# Mutating a nanobody against a Legionellaceae LprI-domain protein

The target was the lysozyme inhibitor LprI N-terminal domain-containing protein from Legionellaceae.

Target sequence: MLKKLLISVSLLLCSLSAYSMPEEEKAYLANQCHELSQKIDELSTNQTNSCSSLMQESARLVEHGGQFILKEYWFNARTNLHRSYRLLGDANQMNCKTASAILAARKGIDEILEQLYGLE

Starting nanobody, numbered sequentially along the chain: EVQLVESGGGLVQPGGSLRLSCAASGFRFKIYAMSWVRQAPGKGLEWVATISGSGGDTDYVDSVKGRFTISRDNAKKSLYLQMNSLRAEDTAVYYCARQKGSNREFDYRGQGTLVTVSS

Predicted structure:
């Protein structure tokens, strides 16, 4: 019983160890967020008010996601990127312009999210 | 240390095919978008193709679209360029490059592999 408890605690401590992503990796991912935020914001300028509002909020969320990556606030980073992904899905369902640009932006968000998977 | 090592270059006739490989080490390969760039004799570097970290997105210079295919194997930390229907103007040293930031900014490249397309 004590041996099993010590092994479990050791494994739990290893899995709970704060993951520190190298600075150059954080800088790279945050820059990808920034560039993607700029692209989404550009898309928002030739839309209906409803589409523009969704895209502007999506752009803000991606930018904040990048800021959270730099601070290693992984939950906040993922939460902001997921919300942005959903808002762009809503924009696509509303036939906001253009479907190809919206899907490209969603792919970009998903690419970044895959790098944050498992970070807690 | 970051290392990128290209291989697979050689002499090929017009219309022929080659497959280039790049072995990456010293960094988390899957994070970075990767590119192939080339330098023809007496010319500057020309961007050829880019692939996203996951491999889900690719882009190509117009002159190679439909002929070249960029791919990656993240488990093997390897980047590839399948080159079909080769032309004399494809003659160049081909470099594997790691993207640093926005499109076509690179912080590391390998030593290159020579592709010669000659009749």
């Amino acid at each position: 019983m004590l041996k099993k408890l010590l092994i479990s605690v050791s494994l739990l401590l290893c899995s709970l160890s704060a993951y520190s992503m190298p600075e150059e990796e954080k800088a790279y991912l945050a820059n990808q967020c920034h560039e993607l935020s700029q692209k989404i914001d550009e898309l928002s300028t030739n839309q209906t008010n409803s589409c523009s509002s969704l895209m502007q909020e999506s752009a803000r969320l991606v930018e904040h996601g990048g800021q959270f990556i730099l601070k290693e606030y992984w939950f906040n980073a993922r939460t902001n990127l997921h919300r942005s992904y959903r808002l762009l899905g809503d924009a696509n369902q509303m036939n906001c312009k253009t479907a190809s640009a919206i899907l490209a932006a969603r792919k970009g968000i998903d690419e970044i999210l895959e790098q944050l998977y498992g970070l807690e | 240390e970051v290392q990128l090592v290209e291989s697979g270059g050689g002499l090929v006739q017009p219309g022929g095919s080659l497959r280039l490989s790049c072995a990456a080490s010293g960094f988390r390969f899957k994070i970075y978008a990767m590119s192939w760039v080339r330098q023809a004799p007496g010319k500057g570097l020309e961007w050829v193709a880019t692939i996203s970290g996951s491999g889900g997105d690719t882009d190509y210079v117009d002159s190679v679209k439909g002929r070249f295919t960029i791919s990656r194997d993240n488990a093997k930390k390897s980047l590839y360029l399948q080159m079909n229907s080769l032309r004399a103007e494809d003659t160049a040293v081909y470099y594997c490059a790691r993207q640093k930031g926005s499109n076509r900014e690179f912080d590391y490249r390998g030593q290159g592999t020579l592709v010669t397309v000659s009749s």

All structures and binding effects described here were predicted by computation rather than measured in a laboratory.

## S52T

The first candidate, S52T in CDR2, was predicted to be tolerated, ranking about level with the starting nanobody. Ser52 had only grazed the target's Glu111, whereas threonine, with its extra methyl group, packed against it. Nearby, the binder's Asp57 lost its salt bridge to target Lys107, so a gain and a loss may have cancelled. The starting sequence remained the working design.

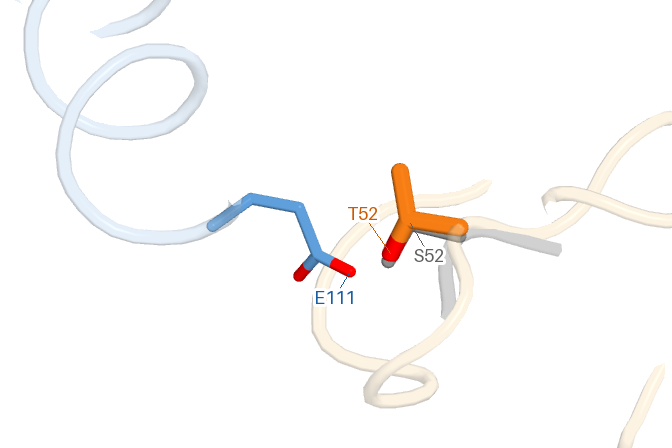
S52T beside target Glu111, with the old side chain in gray, the new one in orange and the target residue in blue. Here and below, any dashes link polar atoms that lie close in one sampled model; a bond that most other predictions lack is treated as absent in the text.

## S54A

S54A, also in CDR2, was predicted to be severely damaging and was dropped. Ser54 had hydrogen-bonded to target Glu111 through both its backbone and its side chain. Alanine lacks the hydroxyl, which may have been an important anchor in this version of the loop, although the candidate gave no reliable pose in which to check.

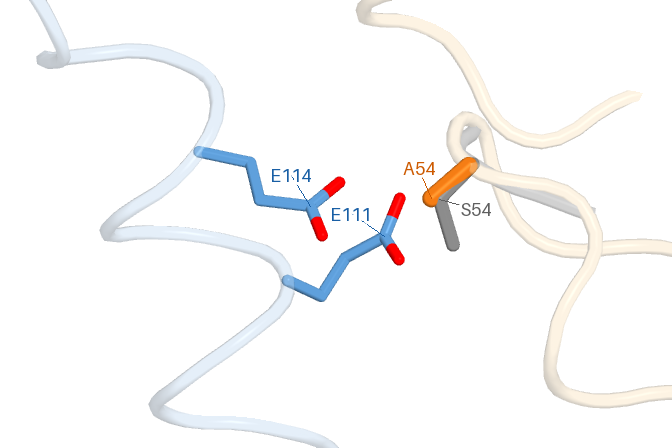
S54A overlaid on the earlier design's pose, with target Glu111 and Glu114.

## I31V and R98K

Pairing I31V in CDR1 with R98K in CDR3 gave a candidate that was far inferior by the score, and neither mutation was kept. Ile31 had rested against target Glu25 and Tyr28, while Arg98 had formed a salt bridge with target Glu24. Both replacements preserved the chemical class but shortened the side chain. No dependable complex emerged, and the loss could not be assigned to either mutation alone.

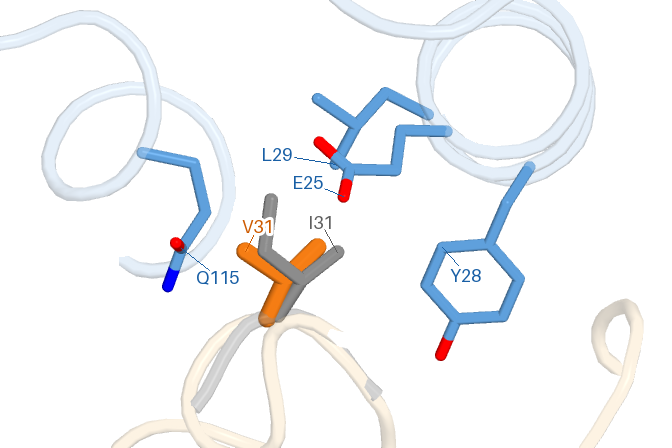
I31V overlaid on the earlier design's pose, with target Glu25, Tyr28, Leu29 and Gln115.

## Y32H

The CDR1 mutation Y32H underperformed badly in silico and was set aside. Tyr32 had lain against the target's Glu25 and Tyr28, but with histidine the nanobody could not be placed with confidence. The smaller, more polar ring probably covered this part of the target helix less well.

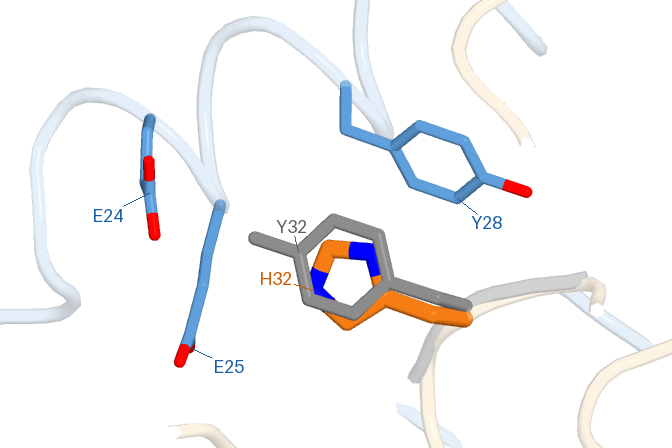
Y32H superimposed on the earlier design's pose, near target Glu24, Glu25 and Tyr28.

## G55L

G55L in CDR2 was predicted to be strongly advantageous and became the working design. Gly55 had made no consistent contact. Leucine packed against target Asp110, Glu111 and Glu114, and its backbone hydrogen-bonded to Glu111. Even acidic residues offer carbon atoms for packing, and leucine appeared to use surface that glycine had left bare.

Other binder residues adjusted too. Tyr32 gained a hydrogen bond to target Glu24, and Ser52 gained packing and a hydrogen bond with target Glu111, while Ser54 gave up its side-chain bond to that glutamate.

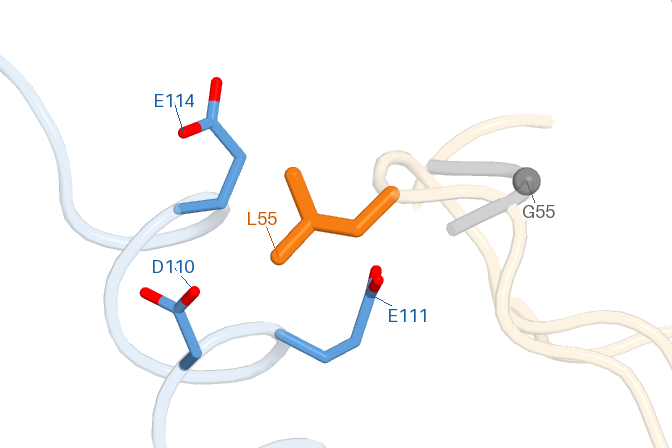
G55L with the old binder laid onto the new pose, beside target Asp110, Glu111 and Glu114.

## I31Y

Against the new working design, I31Y in CDR1 was far inferior by the score and was discarded. Ile31 had nestled among target Glu25, Tyr28 and Gln115, whereas the tyrosine candidate had no trustworthy pose. A long, flat aromatic side chain may have fitted poorly in a space that suited compact, branched isoleucine.

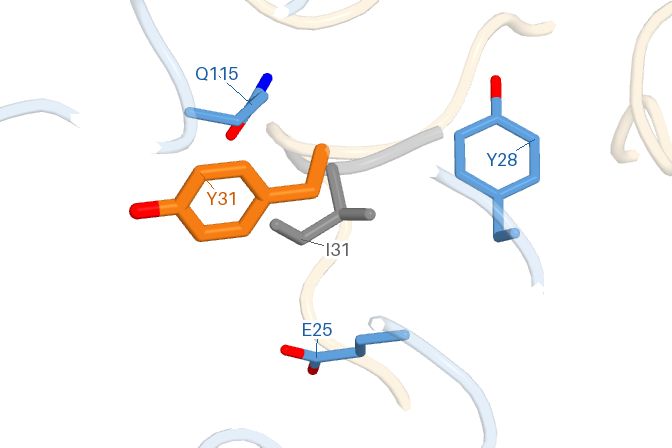
I31Y overlaid on the earlier design's pose, among target Glu25, Tyr28 and Gln115.

## L55V

L55V in CDR2 underperformed in silico, so leucine stayed. Valine retained the backbone hydrogen bond and packing with target Glu111 but no longer reached Asp110 or Glu114. The binder's Ser54 also lost its packing against Glu114. Since both side chains are hydrophobic, the comparison suggested that reach mattered at position 55.

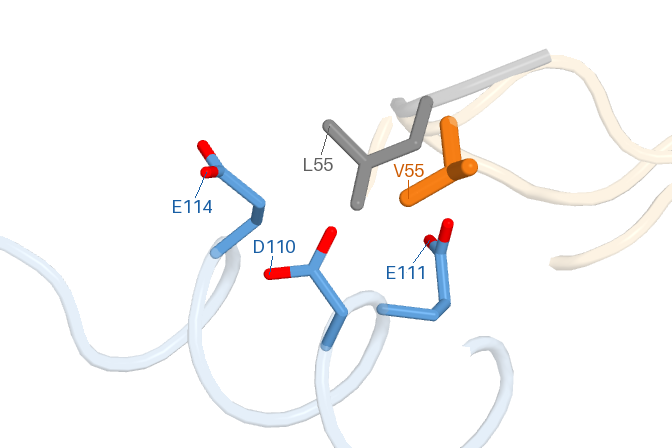
L55V beside target Asp110, Glu111 and Glu114.

## R28Q

R28Q in CDR1 was predicted to be highly damaging and was not retained. Arg28 had hydrogen-bonded to target Tyr19 and met Glu25 with both packing and a salt bridge. Glutamine can form hydrogen bonds, but it is shorter and uncharged. Losing the ion pair was a plausible cause, though the candidate's placement was too uncertain to confirm it.

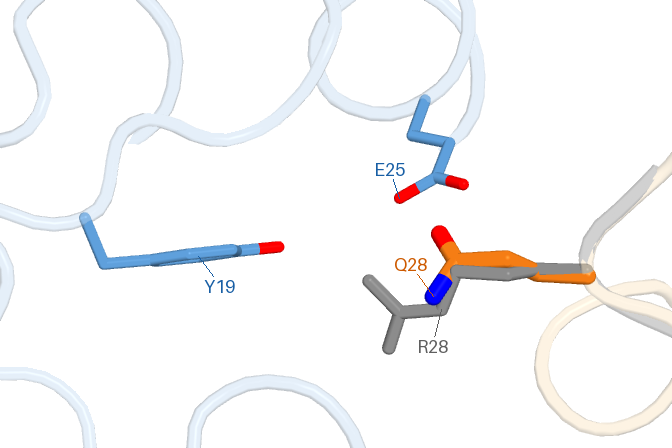
R28Q superimposed on the earlier design's pose, with target Tyr19 and Glu25.

## G53S and D57E

The CDR2 pair G53S and D57E underperformed by a wide margin in silico, leaving the working design unchanged. Gly53 had bonded to target Glu111 through its backbone, and Ser53 instead made side-chain hydrogen bonds to Glu111 and Gln115. Glu57 kept aspartate's packing against target Lys107 and added a salt bridge.

However, the binder's Ser54 and Leu55 both lost their packing against target Glu114. The new polar contacts may have come at the expense of the loop's fit, but neither mutation was tested alone.

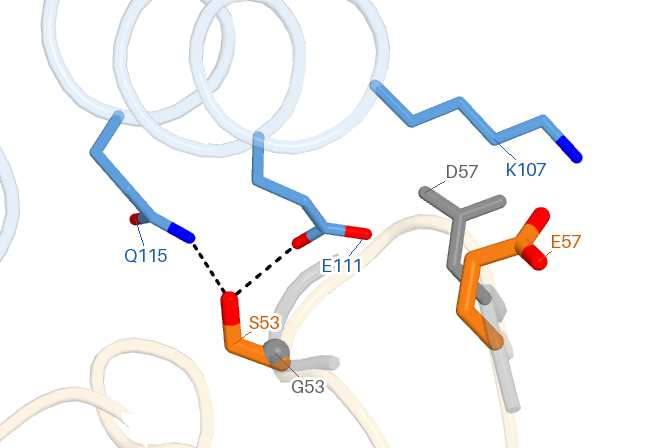
G53S and D57E with target Lys107, Glu111 and Gln115.

## Y32W

Y32W in CDR1 was level with the working design by the score. Tyr32 had hydrogen-bonded to target Glu24 and packed against Tyr28, while tryptophan packed against both. Its broader ring may have made up for the missing hydrogen bond. With no clear gain, tyrosine stayed.

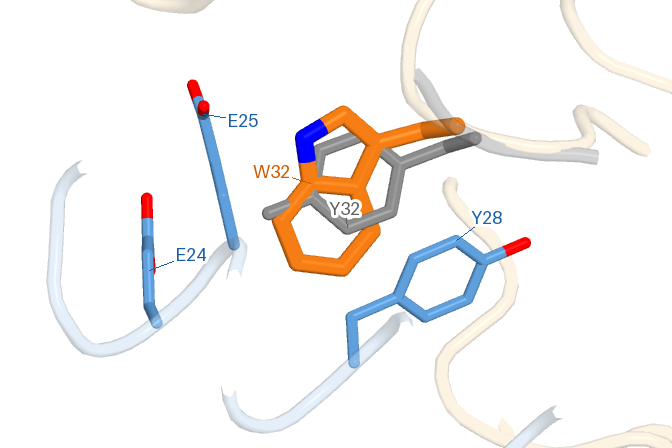
Y32W beside target Glu24, Glu25 and Tyr28.

## S52G and R98K

Together, S52G in CDR2 and R98K in CDR3 were predicted to be very damaging, and both were dropped. Glycine lost serine's hydrogen bond and packing with target Glu111, leaving only a glancing contact. Lys98 preserved the salt bridge to target Glu24, yet the binder's Tyr32 lost its bond to that residue, and Ser54 no longer packed against target Glu114. Both patches had lost contacts, and either mutation could have been responsible.

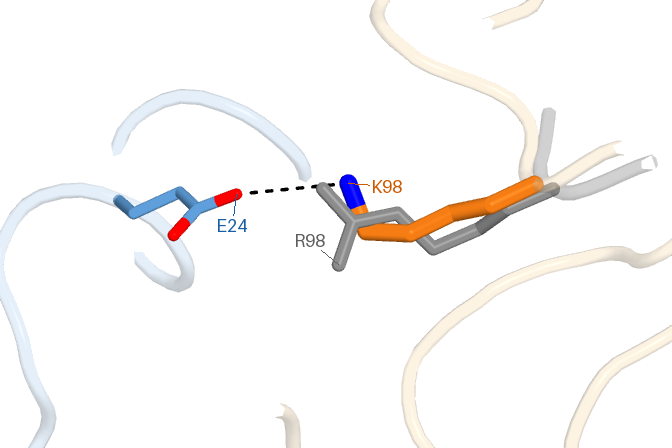
R98K beside target Glu24.

## G53D

The CDR2 candidate G53D was markedly inferior by the score and went no further. Gly53 had made a backbone hydrogen bond to target Glu111, and no convincing pose was found with aspartate. A carboxylate beside that glutamate would be expected to repel it. Given the earlier candidate containing G53S, simply adding a side chain here may also have been unfavorable.

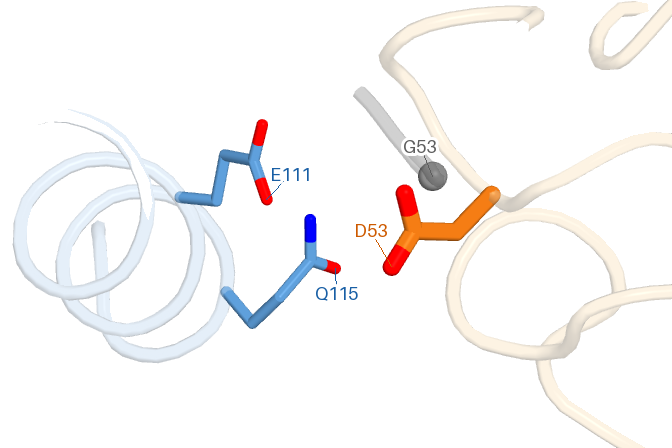
G53D with target Glu111 and Gln115.

## R98N and S102A

Combining R98N and S102A in CDR3 gave a candidate that underperformed heavily in silico and was rejected. Arg98 had paired with target Glu24, and Ser102 had bonded to target Glu35 through both backbone and hydroxyl. The mutations removed the charge and the hydroxyl at once. Their effects could not be separated, and the bound arrangement was left unresolved.

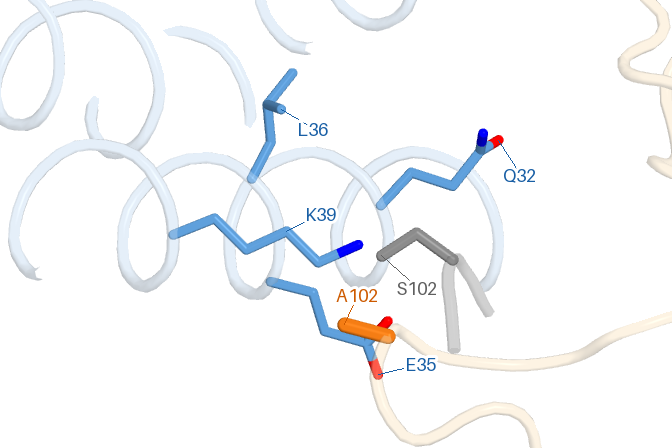
S102A overlaid on the earlier design's pose, with target Gln32, Glu35, Leu36 and Lys39.

## S54A and L55R

The CDR2 pair S54A and L55R was superior by the score, and both mutations entered the working design. Arg55 replaced leucine's packing against target Asp110 and Glu111 with a salt bridge to Asp110, keeping the backbone bond to Glu111 and the packing against Glu114. A long, positive side chain plausibly suited this acidic patch, although its contribution was not isolated.

Ala54 lost serine's hydrogen bond to target Gln115 but retained its own backbone bond to Glu111 and packing against Glu114. S54A alone had been predicted to damage the starting nanobody. The hydroxyl may have become dispensable once Ser52 took over the side-chain bond to Glu111 and position 55 supplied another anchor.

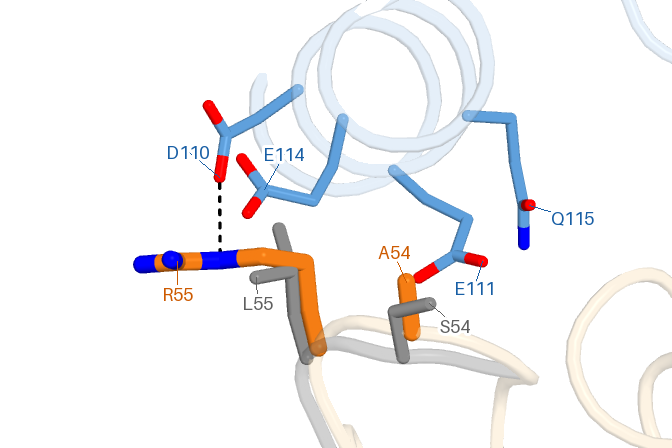
L55R and S54A with target Asp110, Glu111, Glu114 and Gln115.

## R98E

R98E in CDR3 was predicted to be severely damaging relative to the updated working design, so arginine stayed. The mutation put a negative charge where Arg98 had formed a salt bridge with target Glu24, and no reliable complex was obtained. Turning attraction into repulsion was the likely explanation.

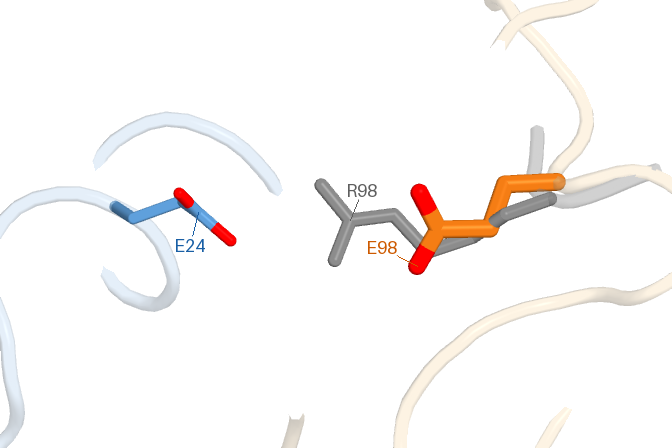
R98E superimposed on the earlier design's pose, beside target Glu24.

## G101H

G101H in CDR3 greatly underperformed in silico and was not adopted. Gly101 had only brushed target Asn31, Gln32 and Glu35. Histidine packed against target Met21 and Gln115 and bonded to the Gln115 backbone, but with the nanobody in a different pose. The ring may not have fitted the original arrangement, a reminder that a glycine with little contact need not mark free space.

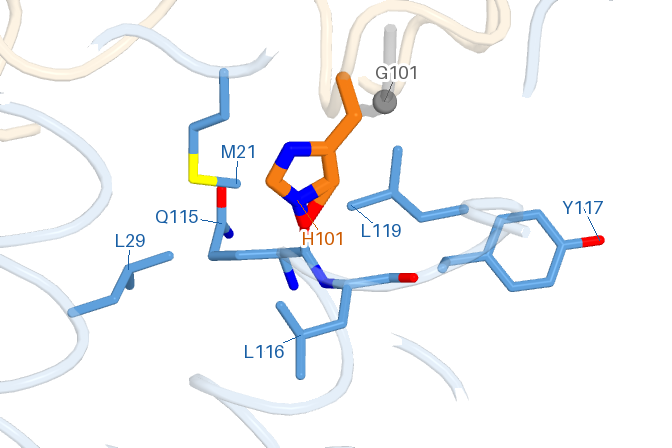
G101H with the old binder laid onto the new pose, near target Met21, Leu29, Gln115, Leu116, Tyr117 and Leu119.

## Y32F

Y32F in CDR1 was far inferior by the score and was left out. Phenylalanine still lay against target Tyr28 and also packed against Glu25, but without the hydroxyl it lost the hydrogen bond to Glu24. The binder's Arg55 also lost its packing against target Glu114. Alongside the tolerated tryptophan, this suggested that position 32 benefited from engaging Glu24, whether by a hydrogen bond or by packing.

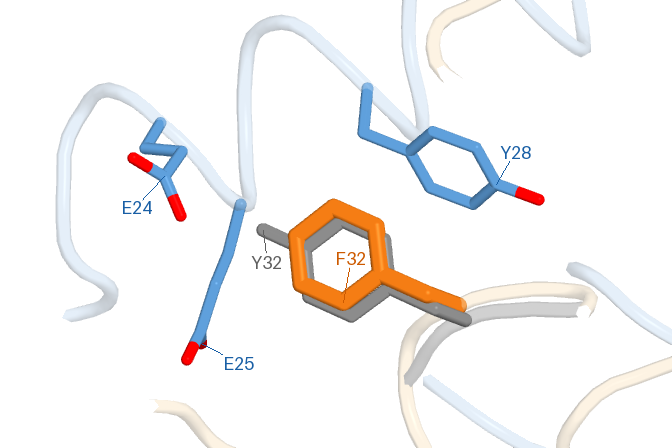
Y32F beside target Glu24, Glu25 and Tyr28.

## N103K

N103K in CDR3 was predicted to be tolerated but brought no clear benefit, so asparagine remained. Both side chains made only marginal contact with target Glu35. Lysine formed no salt bridge, suggesting that a positive charge had to be well positioned to help.

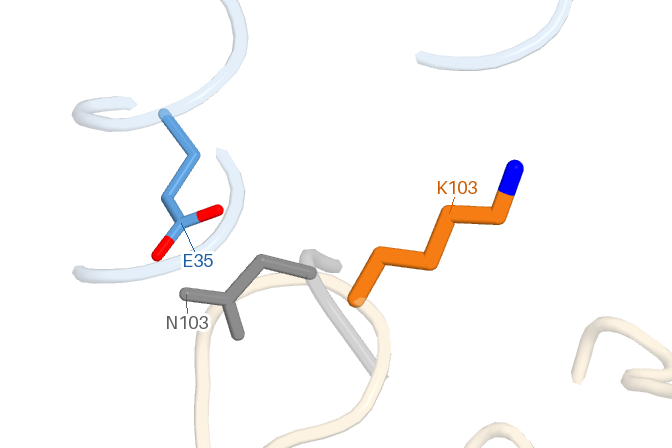
N103K near target Glu35.

## K100I

The CDR3 mutation K100I underperformed sharply in silico and was not carried forward. Lys100 had made only faint contact with target Tyr28 and Asn31, yet the isoleucine candidate could not be positioned reliably. The contacts did not explain this result.

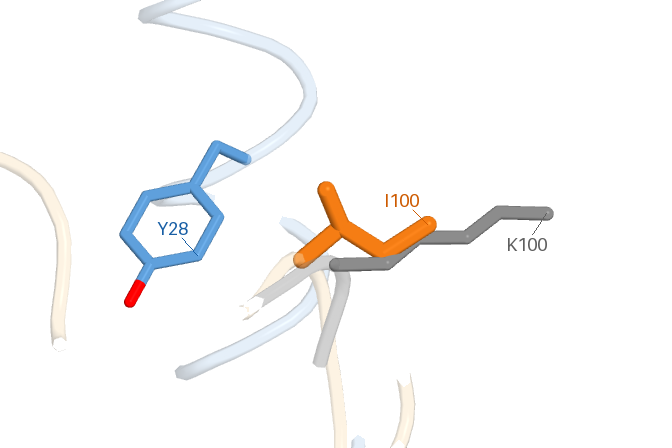
K100I overlaid on the earlier design's pose, near target Tyr28.

## The design with S54A and G55R

The best design overall carried S54A and G55R, the latter reached by way of leucine. It was far superior to the starting nanobody by the score, and its interface was predicted with confidence.

Final sequence: EVQLVESGGGLVQPGGSLRLSCAASGFRFKIYAMSWVRQAPGKGLEWVATISGARGDTDYVDSVKGRFTISRDNAKKSLYLQMNSLRAEDTAVYYCARQKGSNREFDYRGQGTLVTVSS

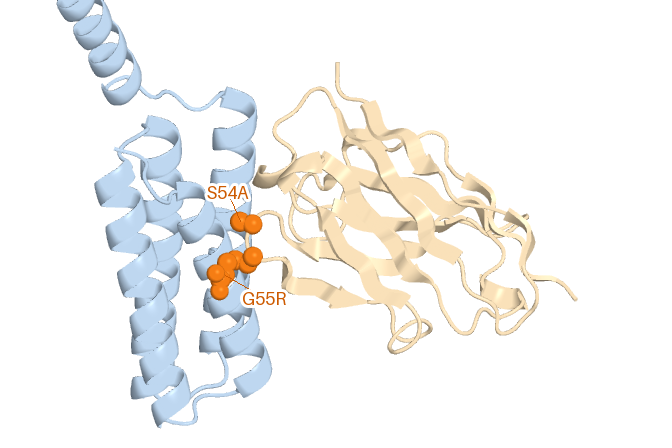
The whole final complex, with the target in pale blue, the binder in pale orange and the side chains that differ from the start as orange spheres.

## What the predictions favored

The predictions favored a binder that met the target's acidic helices with well-placed positive charges and hydrogen bonds. Binder Arg28 paired with target Glu25, Arg98 with Glu24 and Arg55 with Asp110. Position 55 did best with a side chain long enough to reach both Asp110 and Glu114, as leucine and arginine did.

In CDR1, the preferred residues were isoleucine at 31, against target Glu25 and Tyr28, and tyrosine or tryptophan at 32, spanning target Glu24 and Tyr28. In CDR2, the Ser52 hydroxyl and the backbone of residues 53 to 55 held target Glu111, with glycine favored at 53. In CDR3, Ser102 bonded to target Glu35, though its hydroxyl was never tested alone.

The predictions argued against neutralizing Arg28, placing acidic residues at 53 or 98, using tyrosine at 31, or putting histidine or phenylalanine at 32. Histidine at 101 and isoleucine at 100 were also disfavored, despite the sparse contacts of the original residues. Alanine at 54 was costly in the starting loop and was favored only in combination with Arg55.